# Design review of a minibinder against COX assembly mitochondrial protein

The target was COX assembly mitochondrial protein from Endopterygota, or possibly one domain of it. Its site was mostly helical, combining a largely hydrophobic surface with a stretch rich in charged side chains.

Target sequence: MSLEQQPAVDPHNPHGLGDPNDTRLRKVEREVLIPKIMRDRAKTEFCSKEVADFQECCKASSILMVATCRKQNSALKECLTQWYQNEAFKEECKQIYLQERADYRSTGIPKKHRLEKL

Starting minibinder, 94 residues: GKSRAEELIEEFLEEMEEEGDDDPATKEDVNEVASAALPAFKEIEKKGVKDPDEALEYFDMRMFLAGLGDPRSSLTERLLKKLRKKLIKLVESQ

All structures and outcomes described here were computed rather than measured, and real binding may differ. Each trial made a replacement in the reference, the best binder up to that point, and was compared with it.

Trial 1. Asp70Leu left predicted affinity essentially unchanged. The aspartate, in the loop after binder helix 3, only grazed target Lys77 and Leu80, while leucine rested against target Tyr84. That hydrophobic contact brought no evident benefit, and the starting design remained the reference.

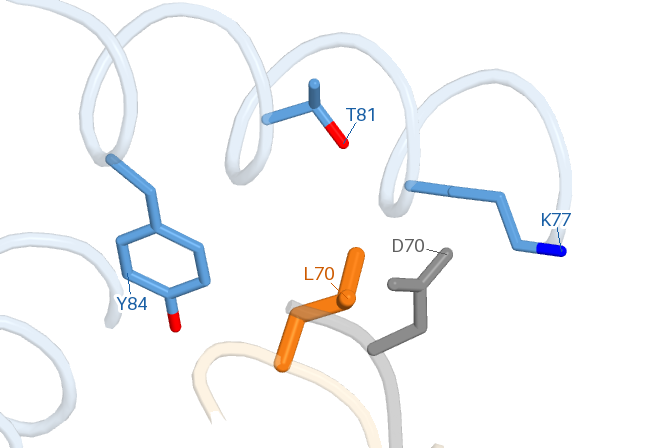
Asp70Leu is shown with the old side chain in gray, the new one in orange, and target Lys77, Thr81 and Tyr84 in blue. In every panel, a dashed line is a polar contact in that particular model; the text goes by what most predictions agree on, which may be fewer bonds.

Trial 2. Arg62Gln was predicted to weaken binding. The arginine, on helix 3, made only marginal contact with target Met65, yet the variant could not be placed reliably on the target. So slight a contact did not explain the loss. Arginine stayed.

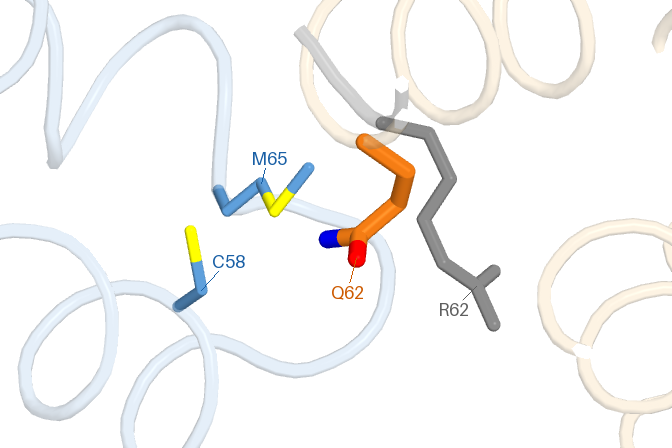
Arg62Gln is shown beside target Cys58 and Met65.

Trial 3. Arg72Gln was computed to be favorable and became the reference. In the loop, arginine had just brushed target Tyr84, whereas glutamine packed against both Tyr84 and Arg39. Binder Met61 also reached target Cys69. A shorter, neutral side chain was probably easier to accommodate beside the positive charge of target Arg39.

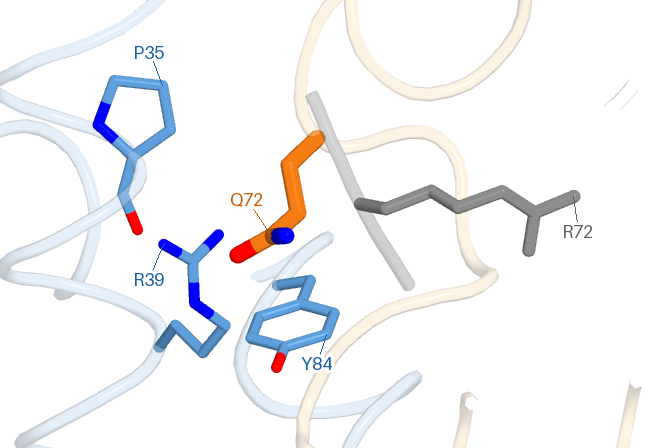
Arg72Gln is shown with target Pro35, Arg39 and Tyr84.

Trial 4. With Met61Lys, predicted affinity decreased sharply. From helix 3, methionine had nestled among target Phe54, Met65, Val66, Cys69 and Asn73. The lysine variant had no dependable binding geometry, plausibly because this mostly nonpolar pocket offered little compensation for burying a charge. Methionine was retained.

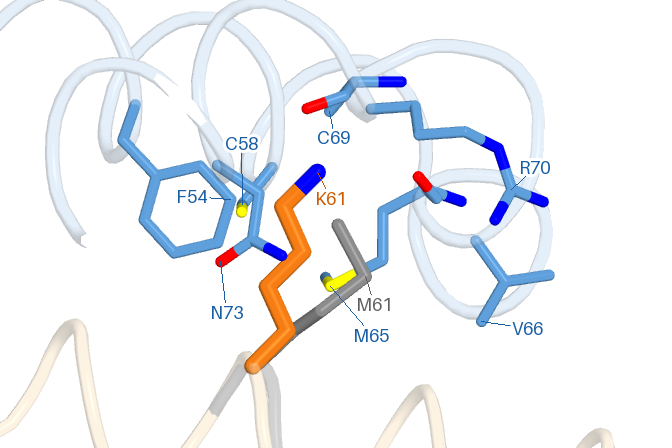
Met61Lys is overlaid on the reference pose, among target residues including Phe54, Met65, Val66, Cys69 and Asn73.

Trial 5. Phe64Leu outperformed the reference in silico and was carried forward. In the reference, this helix 3 phenylalanine packed only against target Lys77. Leucine kept that contact and added target Phe54, Asn73, Leu76 and Leu80, while binder Glu54 met target Ile63. The smaller, branched side chain seemed to fit between the target helices better than the rigid ring.

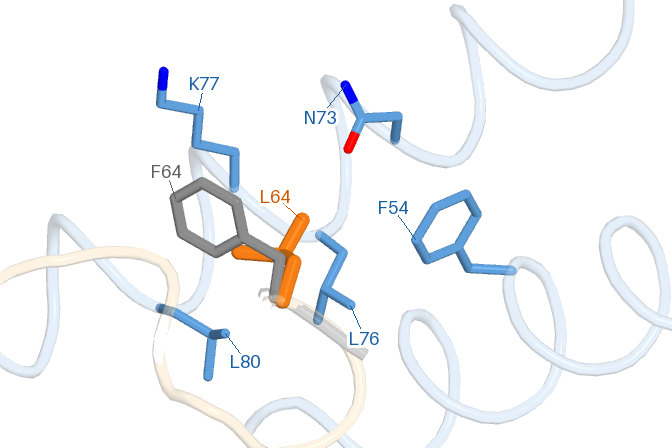
Phe64Leu is shown with target Phe54, Asn73, Leu76, Lys77 and Leu80.

Trial 6. Asp70Pro was predicted to strengthen binding and was kept. By now the loop aspartate formed a hydrogen bond with target Thr81 and touched Tyr84; proline gave up the bond and lay against target Leu80 and Tyr84. Binder Tyr58 gained target Ser62, binder Leu64 lost target Leu80, and binder Asp29 and Glu32 exchanged salt-bridge partners, taking target Lys36 and Arg39 respectively. Proline offers a nonpolar ring and restricts the backbone, but with so much shifting, the source of the gain was uncertain.

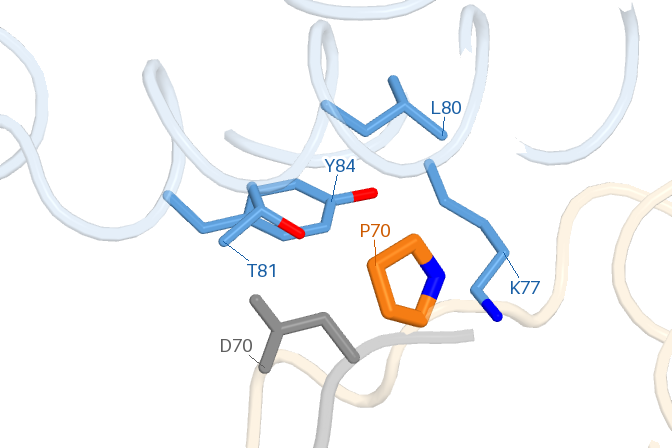
Asp70Pro is shown near target Lys77, Leu80, Thr81 and Tyr84.

Trial 7. Met61Leu was computed to be strongly unfavorable and was dropped. Leucine still touched target Phe54, Met65 and Val66 but missed Asn73. Elsewhere, binder Asp23 lost its salt bridge to target Arg26, binder Leu65 left target Cys58, and binder Ser73 lost its hydrogen bond to the backbone of target Glu31. Taken with the lysine result, this suggested that the pocket needed a long, flexible side chain that was also nonpolar.

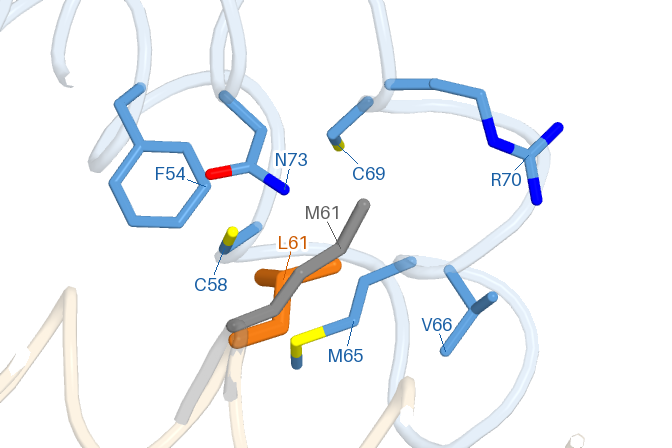
Met61Leu is shown among target residues including Phe54, Met65, Val66 and Asn73.

Trial 8. Thr26Leu underperformed in silico, so threonine stayed. On helix 2, threonine had skimmed target Val28 and Val32, and leucine found no consistent partner. Binder Glu54 and Tyr58 lost target Ile63 and Ser62 respectively, although binder Glu32 gained a salt bridge to target Lys36. The added bulk may have shifted how the binder sat.

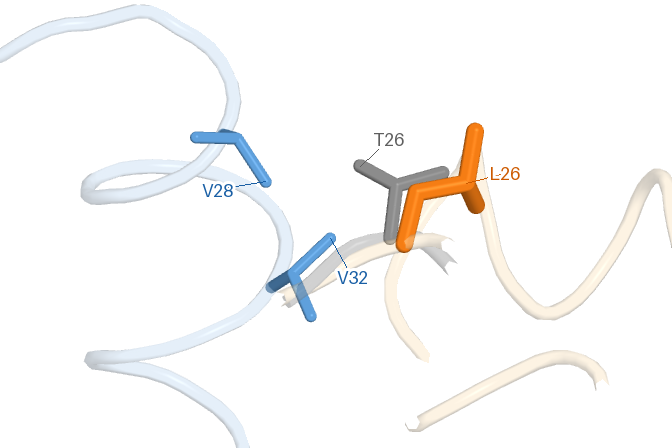
Thr26Leu is shown beside target Val28 and Val32.

Trial 9. Tyr58Leu decreased predicted affinity and was not kept. The helix 3 tyrosine had covered target Ser62, Ile63, Met65 and Val66, and leucine retained all but Ser62. The hydrogen bond from binder Glu43 to that serine also disappeared, as did packing of binder Glu54 on target Ile63 and of binder Leu64 on target Asn73. A broad ring probably spanned this patch better.

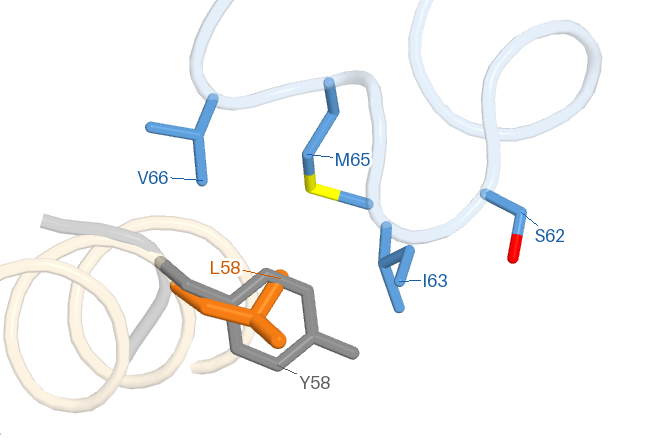
Tyr58Leu is shown with target Ser62, Ile63, Met65 and Val66.

Trial 10. Glu57Gln was computed to be neutral, and the reference stood. Both side chains packed against target Val66 from helix 3, but only glutamate formed a salt bridge with target Arg70. That charge pair apparently contributed little, as is common where water competes for the charges.

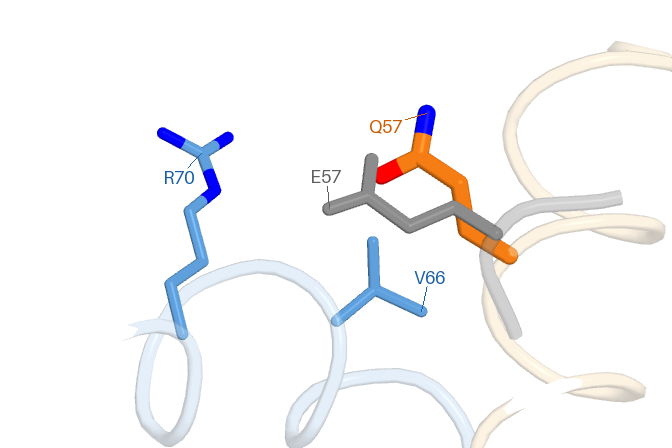
Glu57Gln is shown beside target Val66 and Arg70.

Trial 11. Pro70Gly performed about as well as the reference in silico, and proline stayed. Glycine gave up the packing on target Leu80 and Tyr84 and only grazed Lys77 and Thr81. The helix 2 salt bridges switched back, and binder Met61 gained target Cys69. Since flexible glycine matched proline, neither rigidity nor packing alone explained the earlier advantage over aspartate.

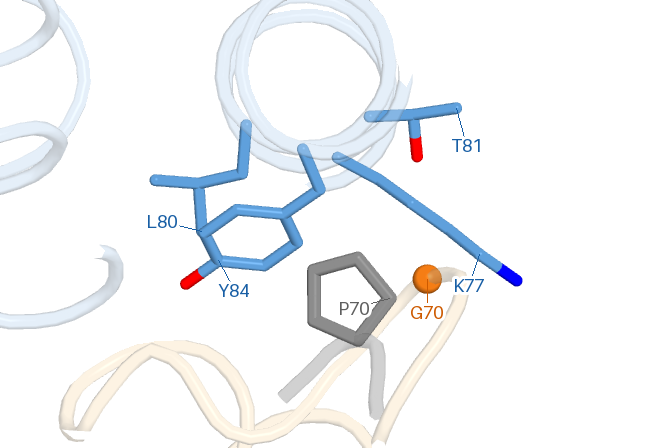
Pro70Gly is shown near target Lys77, Leu80, Thr81 and Tyr84.

Trial 12. Asp29Val made no appreciable difference to predicted affinity and was not adopted. The helix 2 aspartate had formed a salt bridge with target Lys36, while valine scarcely reached target Val32. Binder Glu32 lost its bridge to target Arg39, and binder Gln72 gained a backbone hydrogen bond with target Tyr84. These salt bridges appeared dispensable or readily offset.

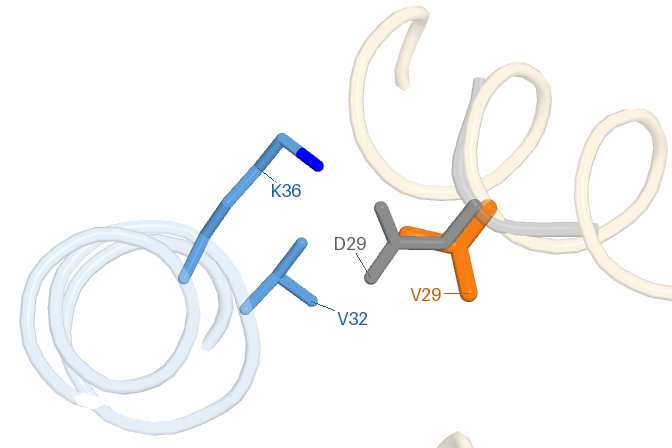
Asp29Val is shown beside target Val32 and Lys36.

Trial 13. Tyr58Met was predicted to weaken binding, and tyrosine was retained. Of the target patch under the ring, methionine held only Val66. Binder Glu43 lost its hydrogen bond to target Ser62, binder Val49 left target Ile63, and binder Asp29 lost its bridge to target Lys36. As with leucine, hydrophobic character seemed insufficient without the breadth of tyrosine.

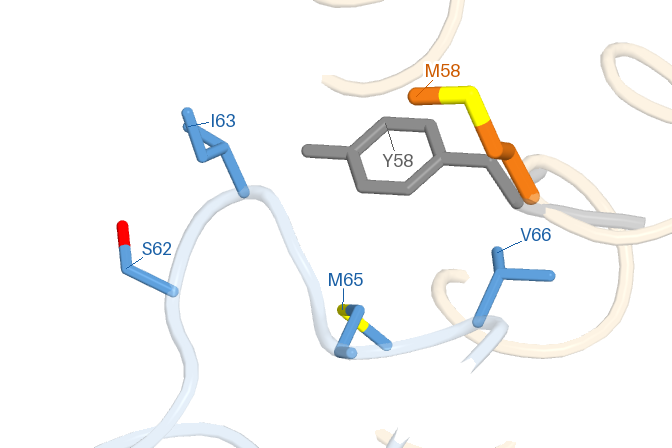
Tyr58Met is shown with target Ser62, Ile63, Met65 and Val66.

Trial 14. Leu64Ala was computed to be unfavorable and was set aside. Alanine kept target Phe54 but fell short of Asn73, Leu76 and Lys77, and binder Ser73 lost its hold on target Glu31 and Pro35. A methyl group probably left the space underfilled.

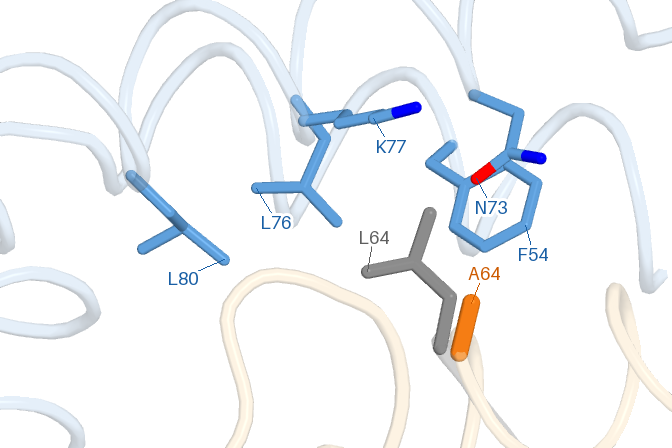
Leu64Ala is shown among target Phe54, Asn73, Leu76, Lys77 and Leu80.

Trial 15. With Asp29Phe, predicted affinity increased, giving a new reference. Phenylalanine traded the salt bridge with target Lys36 for packing on target Val32 and Arg39. Binder Ser74 and Leu75 gained backbone hydrogen bonds to target Glu31, and binder Pro70 reached target Thr81, though binder Glu32 lost its bridge to target Arg39. The large ring likely reached nonpolar surface that valine had been too short to cover.

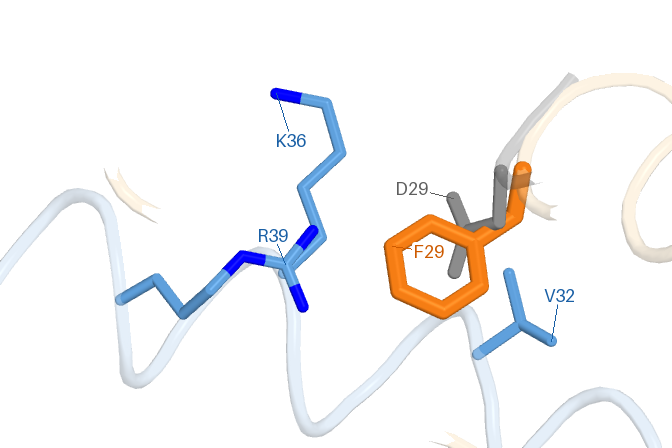
Asp29Phe is shown with target Val32, Lys36 and Arg39.

Trial 16. Leu75Phe left predicted binding about the same, so leucine stayed. On helix 4, both residues packed against target Glu31 and made a backbone hydrogen bond to it. The ring also touched target Val32 without evident gain, perhaps because the backbone mattered more here than the side chain.

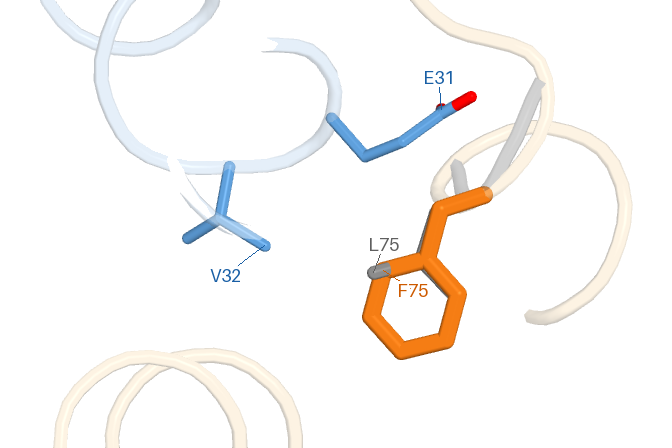
Leu75Phe is shown beside target Glu31 and Val32.

Trial 17. Leu64Lys underperformed the reference in silico and was not kept. Lysine retained target Leu76 but lost Phe54, Asn73 and Lys77, and binder Ser74 lost a hydrogen bond to target Glu31. A positive charge was probably ill suited to a hydrophobic recess bordered by target Lys77.

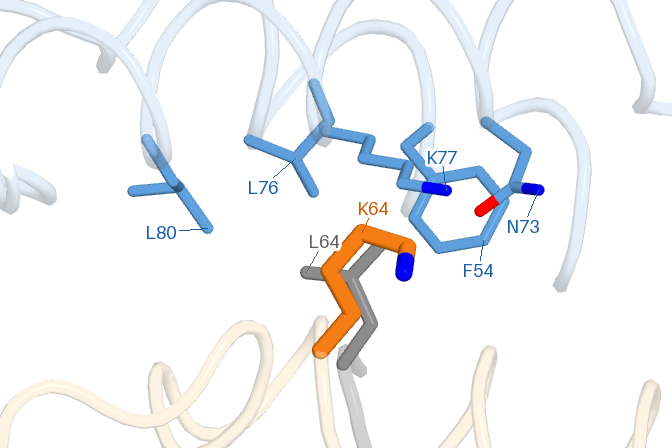
Leu64Lys is shown among target Phe54, Asn73, Leu76, Lys77 and Leu80.

The best design overall came from trial 15 and carried Asp29Phe/Phe64Leu/Asp70Pro/Arg72Gln. It far outperformed the start in silico, and its interface was predicted with confidence.

Final sequence: GKSRAEELIEEFLEEMEEEGDDDPATKEFVNEVASAALPAFKEIEKKGVKDPDEALEYFDMRMLLAGLGPPQSSLTERLLKKLRKKLIKLVESQ

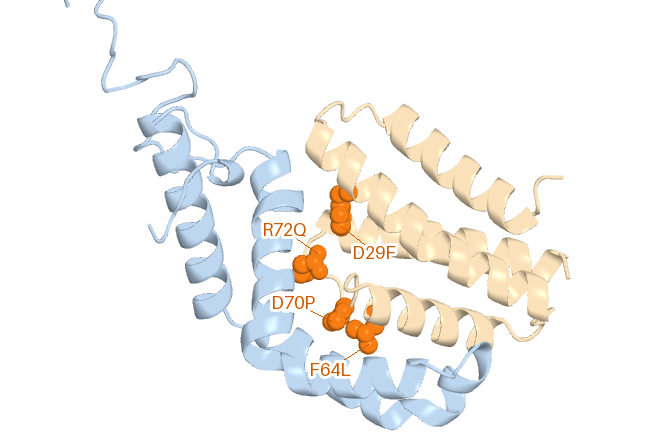
The final complex is shown with the target in pale blue, the binder in pale orange, and side chains that differ from the start as orange spheres.

The predictions favored an interface carried by binder helix 3. It called for a broad tyrosine at 58 over target Ser62, Ile63, Met65 and Val66, a flexible methionine at 61 reaching target Phe54 and Asn73, and a medium-sized leucine at 64 against target Leu76 and Lys77. Binder Leu65 packed alongside them but was never varied. Around this core, the predictions preferred a large aromatic residue at binder position 29 and neutral glutamine at 72, both against target Arg39, with proline or glycine at 70. The salt bridges from binder positions 29 and 57 appeared to matter little.

The replacements most disfavored were those that put charge or branching at binder position 61. The predictions also argued against lysine, alanine or phenylalanine at 64, leucine or methionine at 58, leucine in place of Thr26, and glutamine in place of Arg62.